Engineer: Which surface of the target, a minor tail protein, does this 90-residue minibinder cover?

Target: MIDEAVLNAMCTTMVGYFDEVSLHNGEPGAGGASEMPGIARQTPTWAPADNGESTSVVTFAAYFGVSTHIGFWHAGAFVGSRPFVANFETAADLVVALNPYVQERA

Starting binder: VREARLSVEALARLAGLRSEAELRAALRRVVGADVDLSRARVSPPTRDSRGRPYRVIVFRDARSGRRRLAVLQVDDDDRPLGLLPSITND

Here is the predicted structure of the unmutated complex.
């Protein structure tokens, strides 16, 4: 079993690379393609790592559209993405919870 | 000092609900799937860019075992205002 303090240190380092989050309406690839136009990136605040995990909540105000992915950026450079589907047919605030984690293999 | 993990009953009270059964029903309505609360946890309070406070409830889909997230809106005194409507947030 990996010590929790080590998992927390790894998690803290990982979320330090997630300065901004973006929404995408197609495959972002390695370069962060398909970023949805007119939707400002959001800056997450990461909870202190606990049990190898962190959390944040970001809000995309007055969101309208169909996203397929959420992207992550560090110092203006794309670092990765995940599938994330949000289809709003009427503009409303889109509140997104994020839970990055590091864990031992189950 | 590590924070202790909450029991499911304490998590229900933190969400403004009376029991595990009520919490399970509320989360099922939010995510549209059966829920597994055996390893459920709650984030500390956090604020979005507009200063609105939230907590994140992390739990599992009972069938797939995938992580599921729900957002609990709280007031400035950490009193529950309600779970936000269903959106996929994992």
């Amino acid at each position: 079993m990996i010590d929790e303090a080590v998992l927390n240190a790894m998690c803290t380092t990982m979320v330090g690379y997630f300065d901004e989050v973006s929404l995408h309406n197609g495959e972002p690839g390695a370069g962060g393609a398909s970023e949805m136009p007119g939707i400002a990136r959001q800056t997450p605040t990461w909870a202190p790592a606990d049990n190898g995990e962190s959390t944040s909540v970001v809000t995309f105000a007055a969101y309208f559209g169909v996203s397929t992915h959420i992207g992550f950026w560090h110092a203006g450079a794309f670092v990765g993405s995940r599938p994330f589907v949000a289809n709003f047919e009427t503009a409303a605030d889109l509140v997104v919870a994020l839970n990055p984690y590091v864990q031992e293999r189950a | 000092v590590r924070e202790a993990r909450l029991s499911v009953e304490a998590l229900a009270r933190l969400a403004g609900l009376r029991s595990e059964a009520e919490l399970r029903a509320a989360l099922r309505r939010v995510v549209g799937a059966d829920v597994d609360l055996s390893r459920a946890r709650v984030s500390p309070p956090t604020r979005d860019s507009r200063g609105r406070p939230y907590r994140v409830i992390v739990f599992r889909d009972a069938r797939s075992g995938r992580r599921r997230l729900a957002v609990l809106q709280v007031d400035d005194d950490d009193r529950p205002l309600g779970l936000l409507p269903s959106i996929t947030n994992d």

Analyst: Mostly strands, including target T55, V57, T59 and L94 through L98, with acidic E53 in a neighbouring loop. All structures and binding effects here come from computed models, not measurements.

Engineer: What happens with binder substitutions R52A/L69V?

Analyst: Binder R52 has no stable contact, while strand residue L69 rests against target A97, L98 and N99. The mutant is predicted to impair binding, so the starting design remains the current lead. Valine loses L98, although binder V71 gains target V95. The shorter side chain may cover this patch less well.

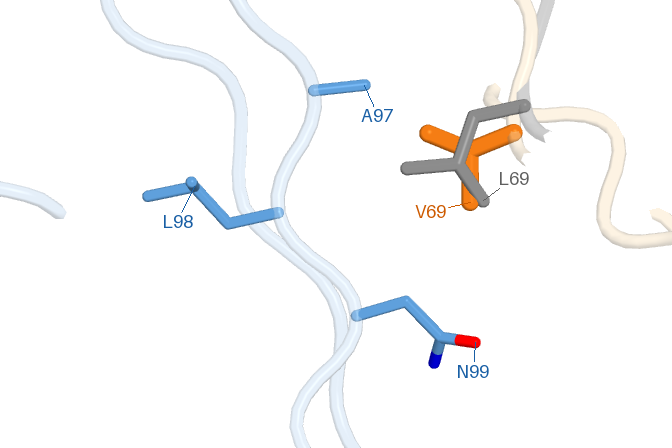
L69V beside target A97, L98 and N99, with the old side chain gray, the new one orange and target residues blue. Only one of the repeated predictions is pictured each time, with dashes for its possible hydrogen bonds; the discussion ignores those that don't recur across predictions.

Engineer: And T46R/I87Y?

Analyst: Both sit in binder strands, T46 against target V57 and I87 against target F88 and L94. The pair is expected to enhance affinity and becomes the current lead. The pose shifts: arginine meets target A47, tyrosine meets target F84, and binder S49 pairs backbones with target V57. Aromatic packing may help, but neither substitution is isolated.

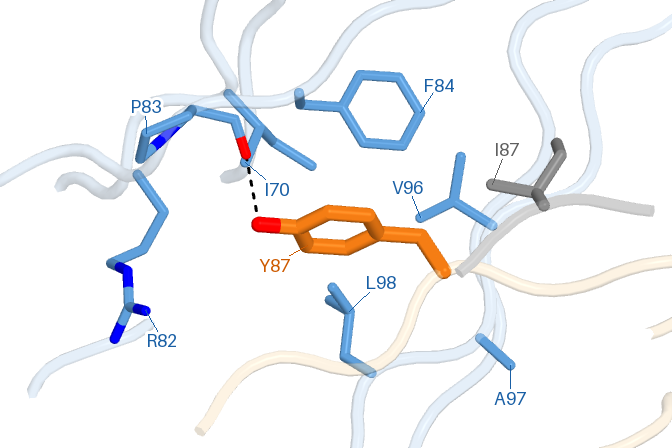
I87Y near target F84, V96 and L98, with the old binder laid onto the new pose.

Engineer: What about V58R/F59L/N89S?

Analyst: Binder V58 and F59 have no stable partners in this pose, and N89 grazes target L98 and N99. This mutant is predicted to improve binding, and all three substitutions carry forward. Arginine forms salt bridges with target D50 and E53 and lies against T55. Leucine makes no lasting contact and serine only light ones, so matching the acidic loop is the likeliest explanation.

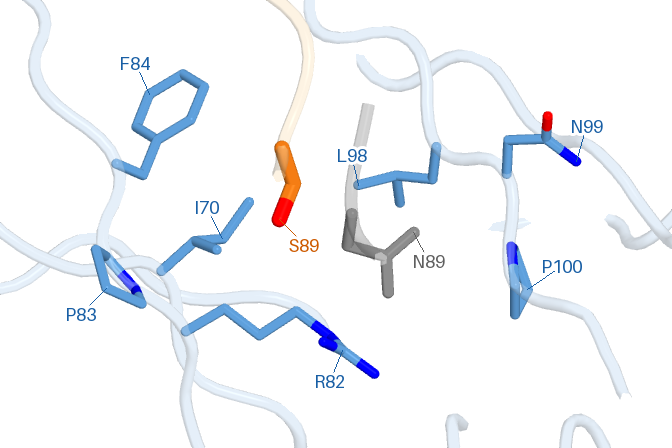
N89S among target R82, F84, L98 and N99.

Engineer: How does D48P/Y87Q fare?

Analyst: Binder D48 touches target V57 and hydrogen-bonds to T59. Binder Y87 now nestles among target F84, A86, F88 and L94, pairing backbones with V95 and A97. The changes are expected to reduce affinity sharply. Proline loses both partners, while glutamine keeps the backbone bonds but packs only against F84. Either loss could be responsible.

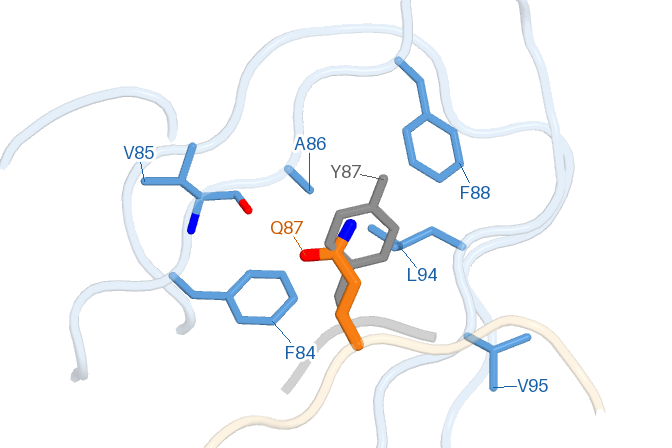
Y87Q beside target F84, A86, F88 and L94.

Engineer: And L69A/V71M?

Analyst: On the same binder strand, L69 contacts target A97 and N99, and V71 contacts target V57. The pair is predicted to impair binding severely. The binder cannot be placed reliably, so its new contacts are unknown, and lost leucine packing is only a possible cause.

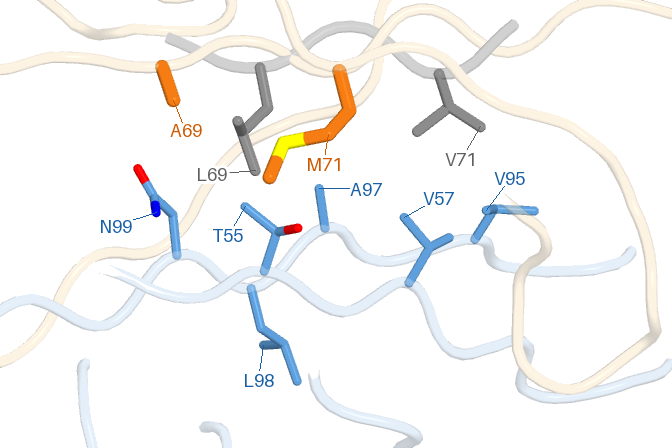
L69A/V71M near target V57, A97 and N99.

Engineer: What does R58N/T88M do?

Analyst: Binder R58 bridges to target D50 and E53, while T88 brushes target F84 and A97. This mutant is expected to reduce affinity. Asparagine scarcely reaches E53, and methionine settles against target N99. That added packing apparently cannot replace a long, positive side chain at the acidic loop.

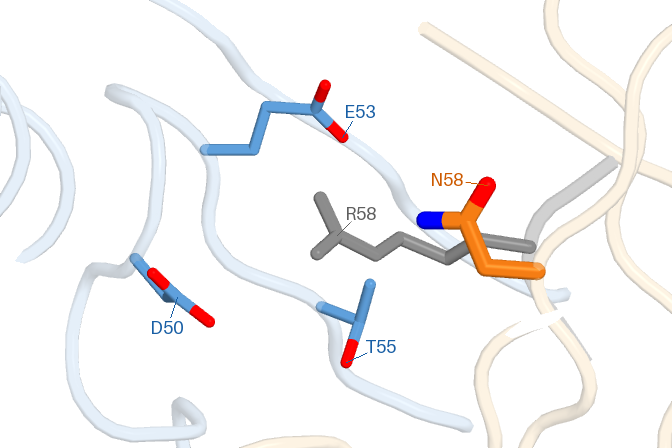
R58N beside target D50, E53 and T55.

Engineer: What about D48N/D90A?

Analyst: Binder D48 engages target V57 and T59, and terminal D90 lightly touches target R82. Together the substitutions are predicted to impair binding greatly. No dependable pose emerges, so contacts cannot explain why. Asparagine preserves size but not charge, which may matter, though the other lost aspartate could too.

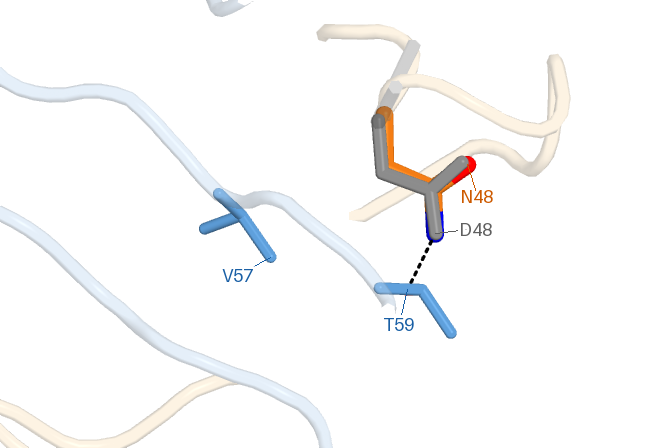
D48N beside target V57 and T59.

Engineer: And R67Q/L69Y/S86V?

Analyst: Binder R67 forms a salt bridge with target E53, leans on Y101 and hydrogen-bonds to Q103. Binder L69 covers target A97 and N99, and binder S86 meets target V95. The trio is expected to reduce affinity substantially. Glutamine holds no partner, tyrosine bonds to N99 but leaves A97, and valine moves onto A97. Binder R58 also loses target D50, so weaker charge pairing probably contributes.

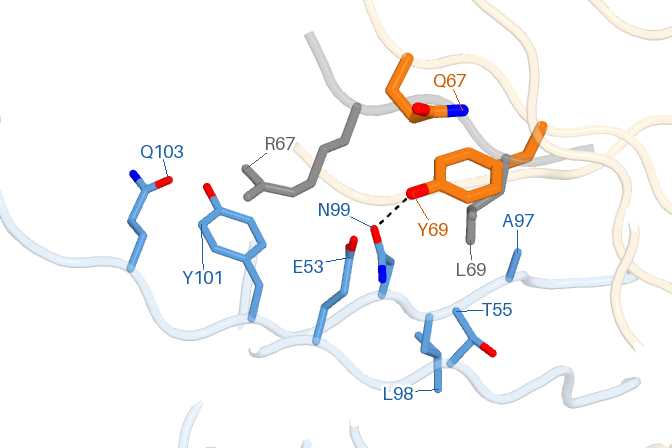
R67Q/L69Y near target E53, A97, N99, Y101 and Q103.

Engineer: How about R50L/T88I?

Analyst: Binder loop residue R50 lies against target T59, and binder T88 skims target F84 and A97. Predicted binding is essentially unchanged, and the current lead stays. Leucine touches target T59 and A61, while isoleucine grazes A97. Binder position 50 seems not to need a positive charge.

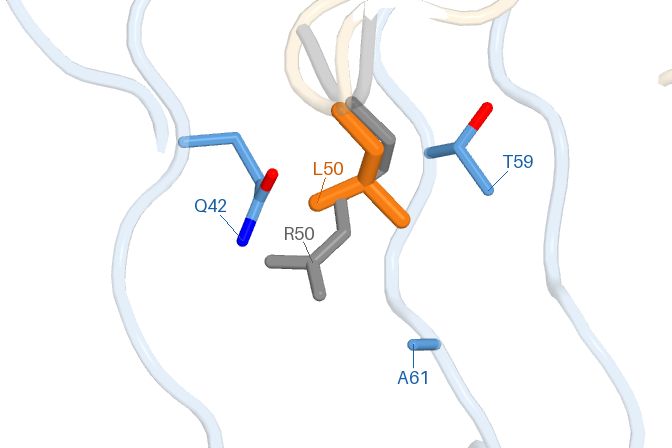
R50L beside target Q42, T59 and A61.

Engineer: What happens with E3D/Q73R?

Analyst: Binder E3 sits in a loop near the like-charged target D50, and binder Q73 has no stable partner. The mutant is predicted to improve binding and becomes the current lead. Aspartate remains close to D50, and arginine only brushes target V95, so the contacts offer no clear explanation.

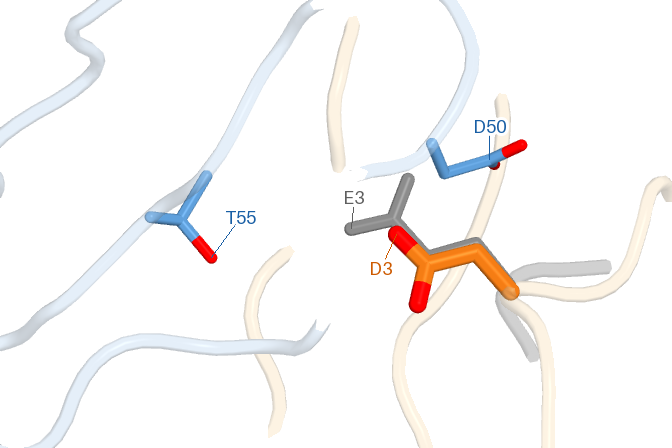
E3D near target D50 and T55.

Engineer: And S49A/R58A?

Analyst: Binder S49 hydrogen-bonds to target Q42 and the backbones of V57 and T59, while binder R58 pairs with target D50 and E53. These substitutions are expected to reduce affinity steeply. Neither alanine keeps a contact, and binder D48 loses target V57 and T59. Two polar anchors probably fail together, leaving their shares unclear.

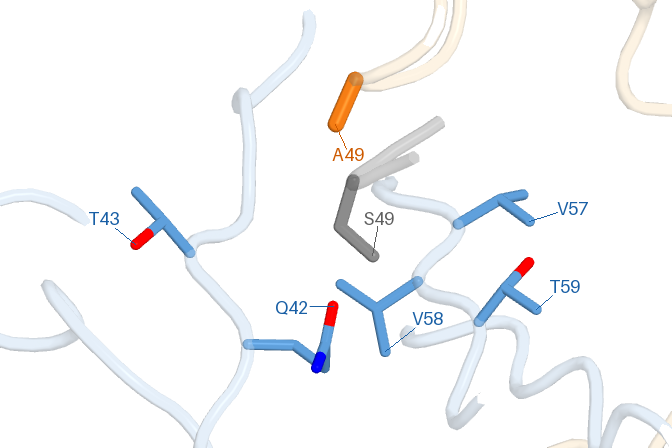
S49A beside target Q42, V57, V58 and T59.

Engineer: What does R2S/R52A do?

Analyst: In the current lead, binder R2 and R52 form salt bridges with target D50 and D93, respectively. Expected affinity stays about level, and the mutant is not adopted. Both bridges vanish, as does binder D3's unfavorable approach to target D50. The bridges look dispensable, although relieved repulsion might offset a loss.

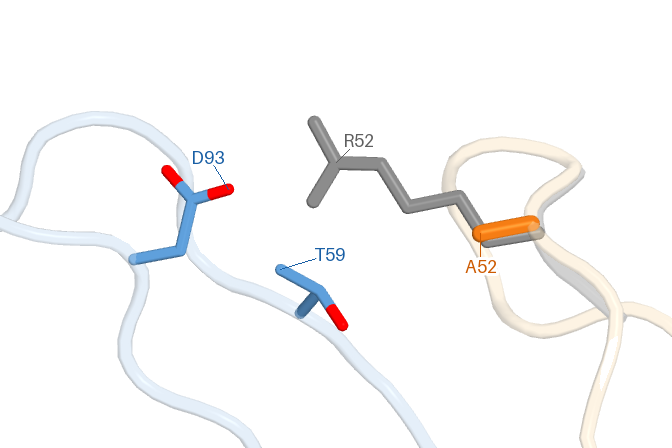
R52A near target T59 and D93.

Engineer: How does R50D/Y87F fare?

Analyst: Binder R50 touches target T59, and binder Y87 occupies the hydrophobic patch around target F84. The pair is predicted to impair binding strongly. Phenylalanine retains tyrosine's contacts, but aspartate hardly reaches T59, and binder S49 loses its backbone bond to target V57. That suggests a disturbed binder loop, without excluding a role for tyrosine's hydroxyl.

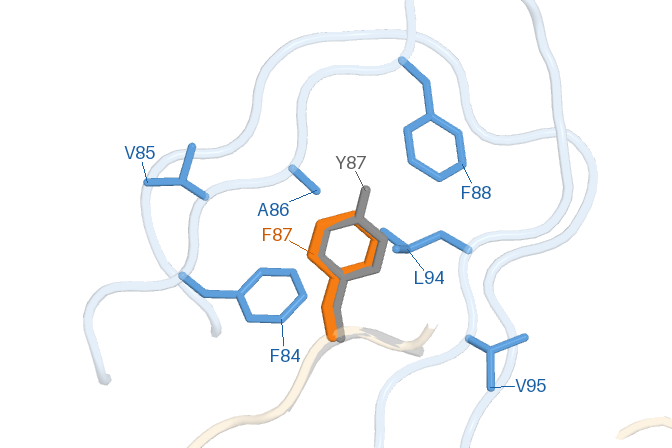
Y87F among target F84, A86, F88 and L94.

Engineer: What about R46V/R73K?

Analyst: Binder R46 rests on target A47, and binder R73 grazes target V95. This mutant is expected to reduce affinity considerably. Valine leaves A47 and merely skims target V57, while lysine has no lasting contact. Lost reach at position 46 is plausible, but both changes may count.

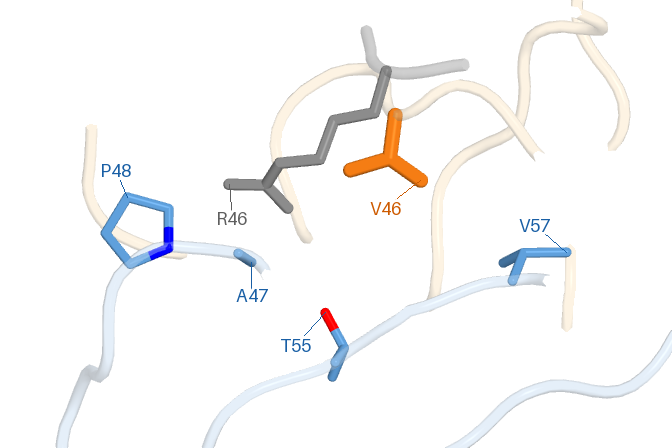
R46V near target A47, P48 and V57.

Engineer: And R46F/R52L?

Analyst: Binder R46 again starts against target A47, with binder R52 bridging to target D93. The substitutions are predicted to impair binding. Phenylalanine covers target A47 and P48, and leucine loses D93, which binder R50 picks up. The binder also loses its S49 backbone bond to target V57 and its D90 bridge to target R82, perhaps outweighing the new packing.

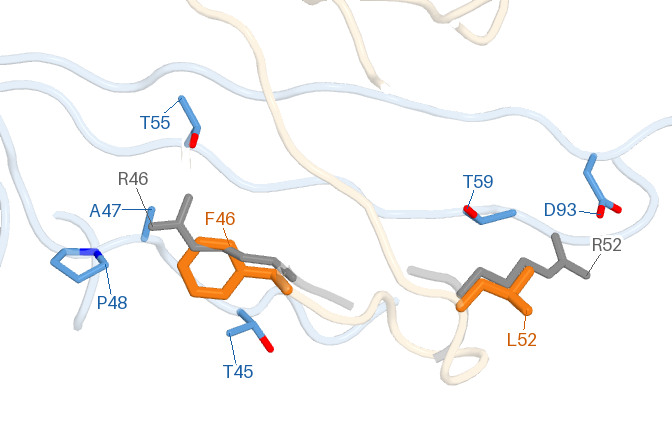
R46F/R52L near target A47, P48 and D93.

Engineer: What happens with R67D/S89E?

Analyst: Binder R67 engages target E53, Y101 and Q103, and binder S89 pairs backbones with target A97. The mutant is expected to reduce affinity. Aspartate puts negative charge beside E53, glutamate trades the backbone bond for glancing contacts, and binder R58 loses target D50. Repulsion and weaker strand pairing may both contribute.

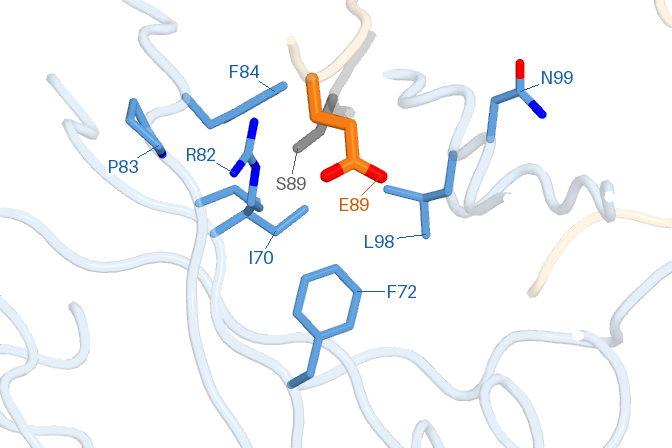
S89E among target F72, R82, F84, L98 and N99.

Engineer: Which design is best overall?

Analyst: The one carrying E3D/T46R/V58R/F59L/Q73R/I87Y/N89S. Together these are predicted to improve binding greatly over the start, with a confidently modelled interface.

Final binder: VRDARLSVEALARLAGLRSEAELRAALRRVVGADVDLSRARVSPPRRDSRGRPYRVIRLRDARSGRRRLAVLRVDDDDRPLGLLPSYTSD

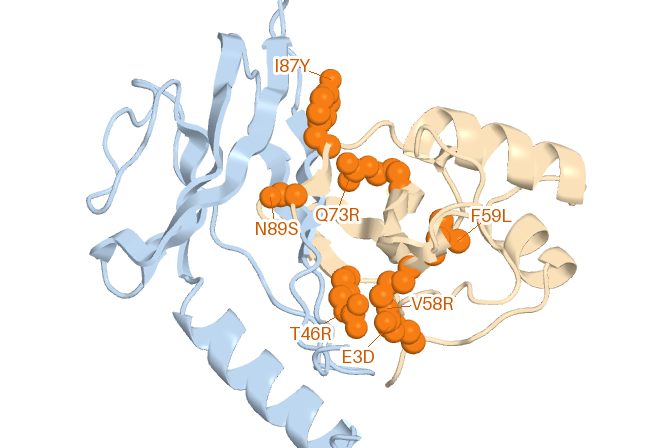
The final complex, with the target pale blue, the binder pale orange and side chains that differ from the start as orange spheres.

Engineer: So what does this target want from a binder?

Analyst: Substitutions come in groups, so individual roles are inferred. The predictions favor arginines at binder 58 and 67 facing target D50 and E53, tyrosine at binder 87 in the hydrophobic patch, and leucine at binder 69 over target A97 and N99. They also favor binder R46 reaching target A47, binder D48 and S49 hydrogen-bonding around target T59, and a small serine at binder 89 pairing backbones with target A97.

They disfavor shortening binder 46, 58 or 69, replacing D48 or S49, and placing acidic side chains at binder 50, 67 or 89.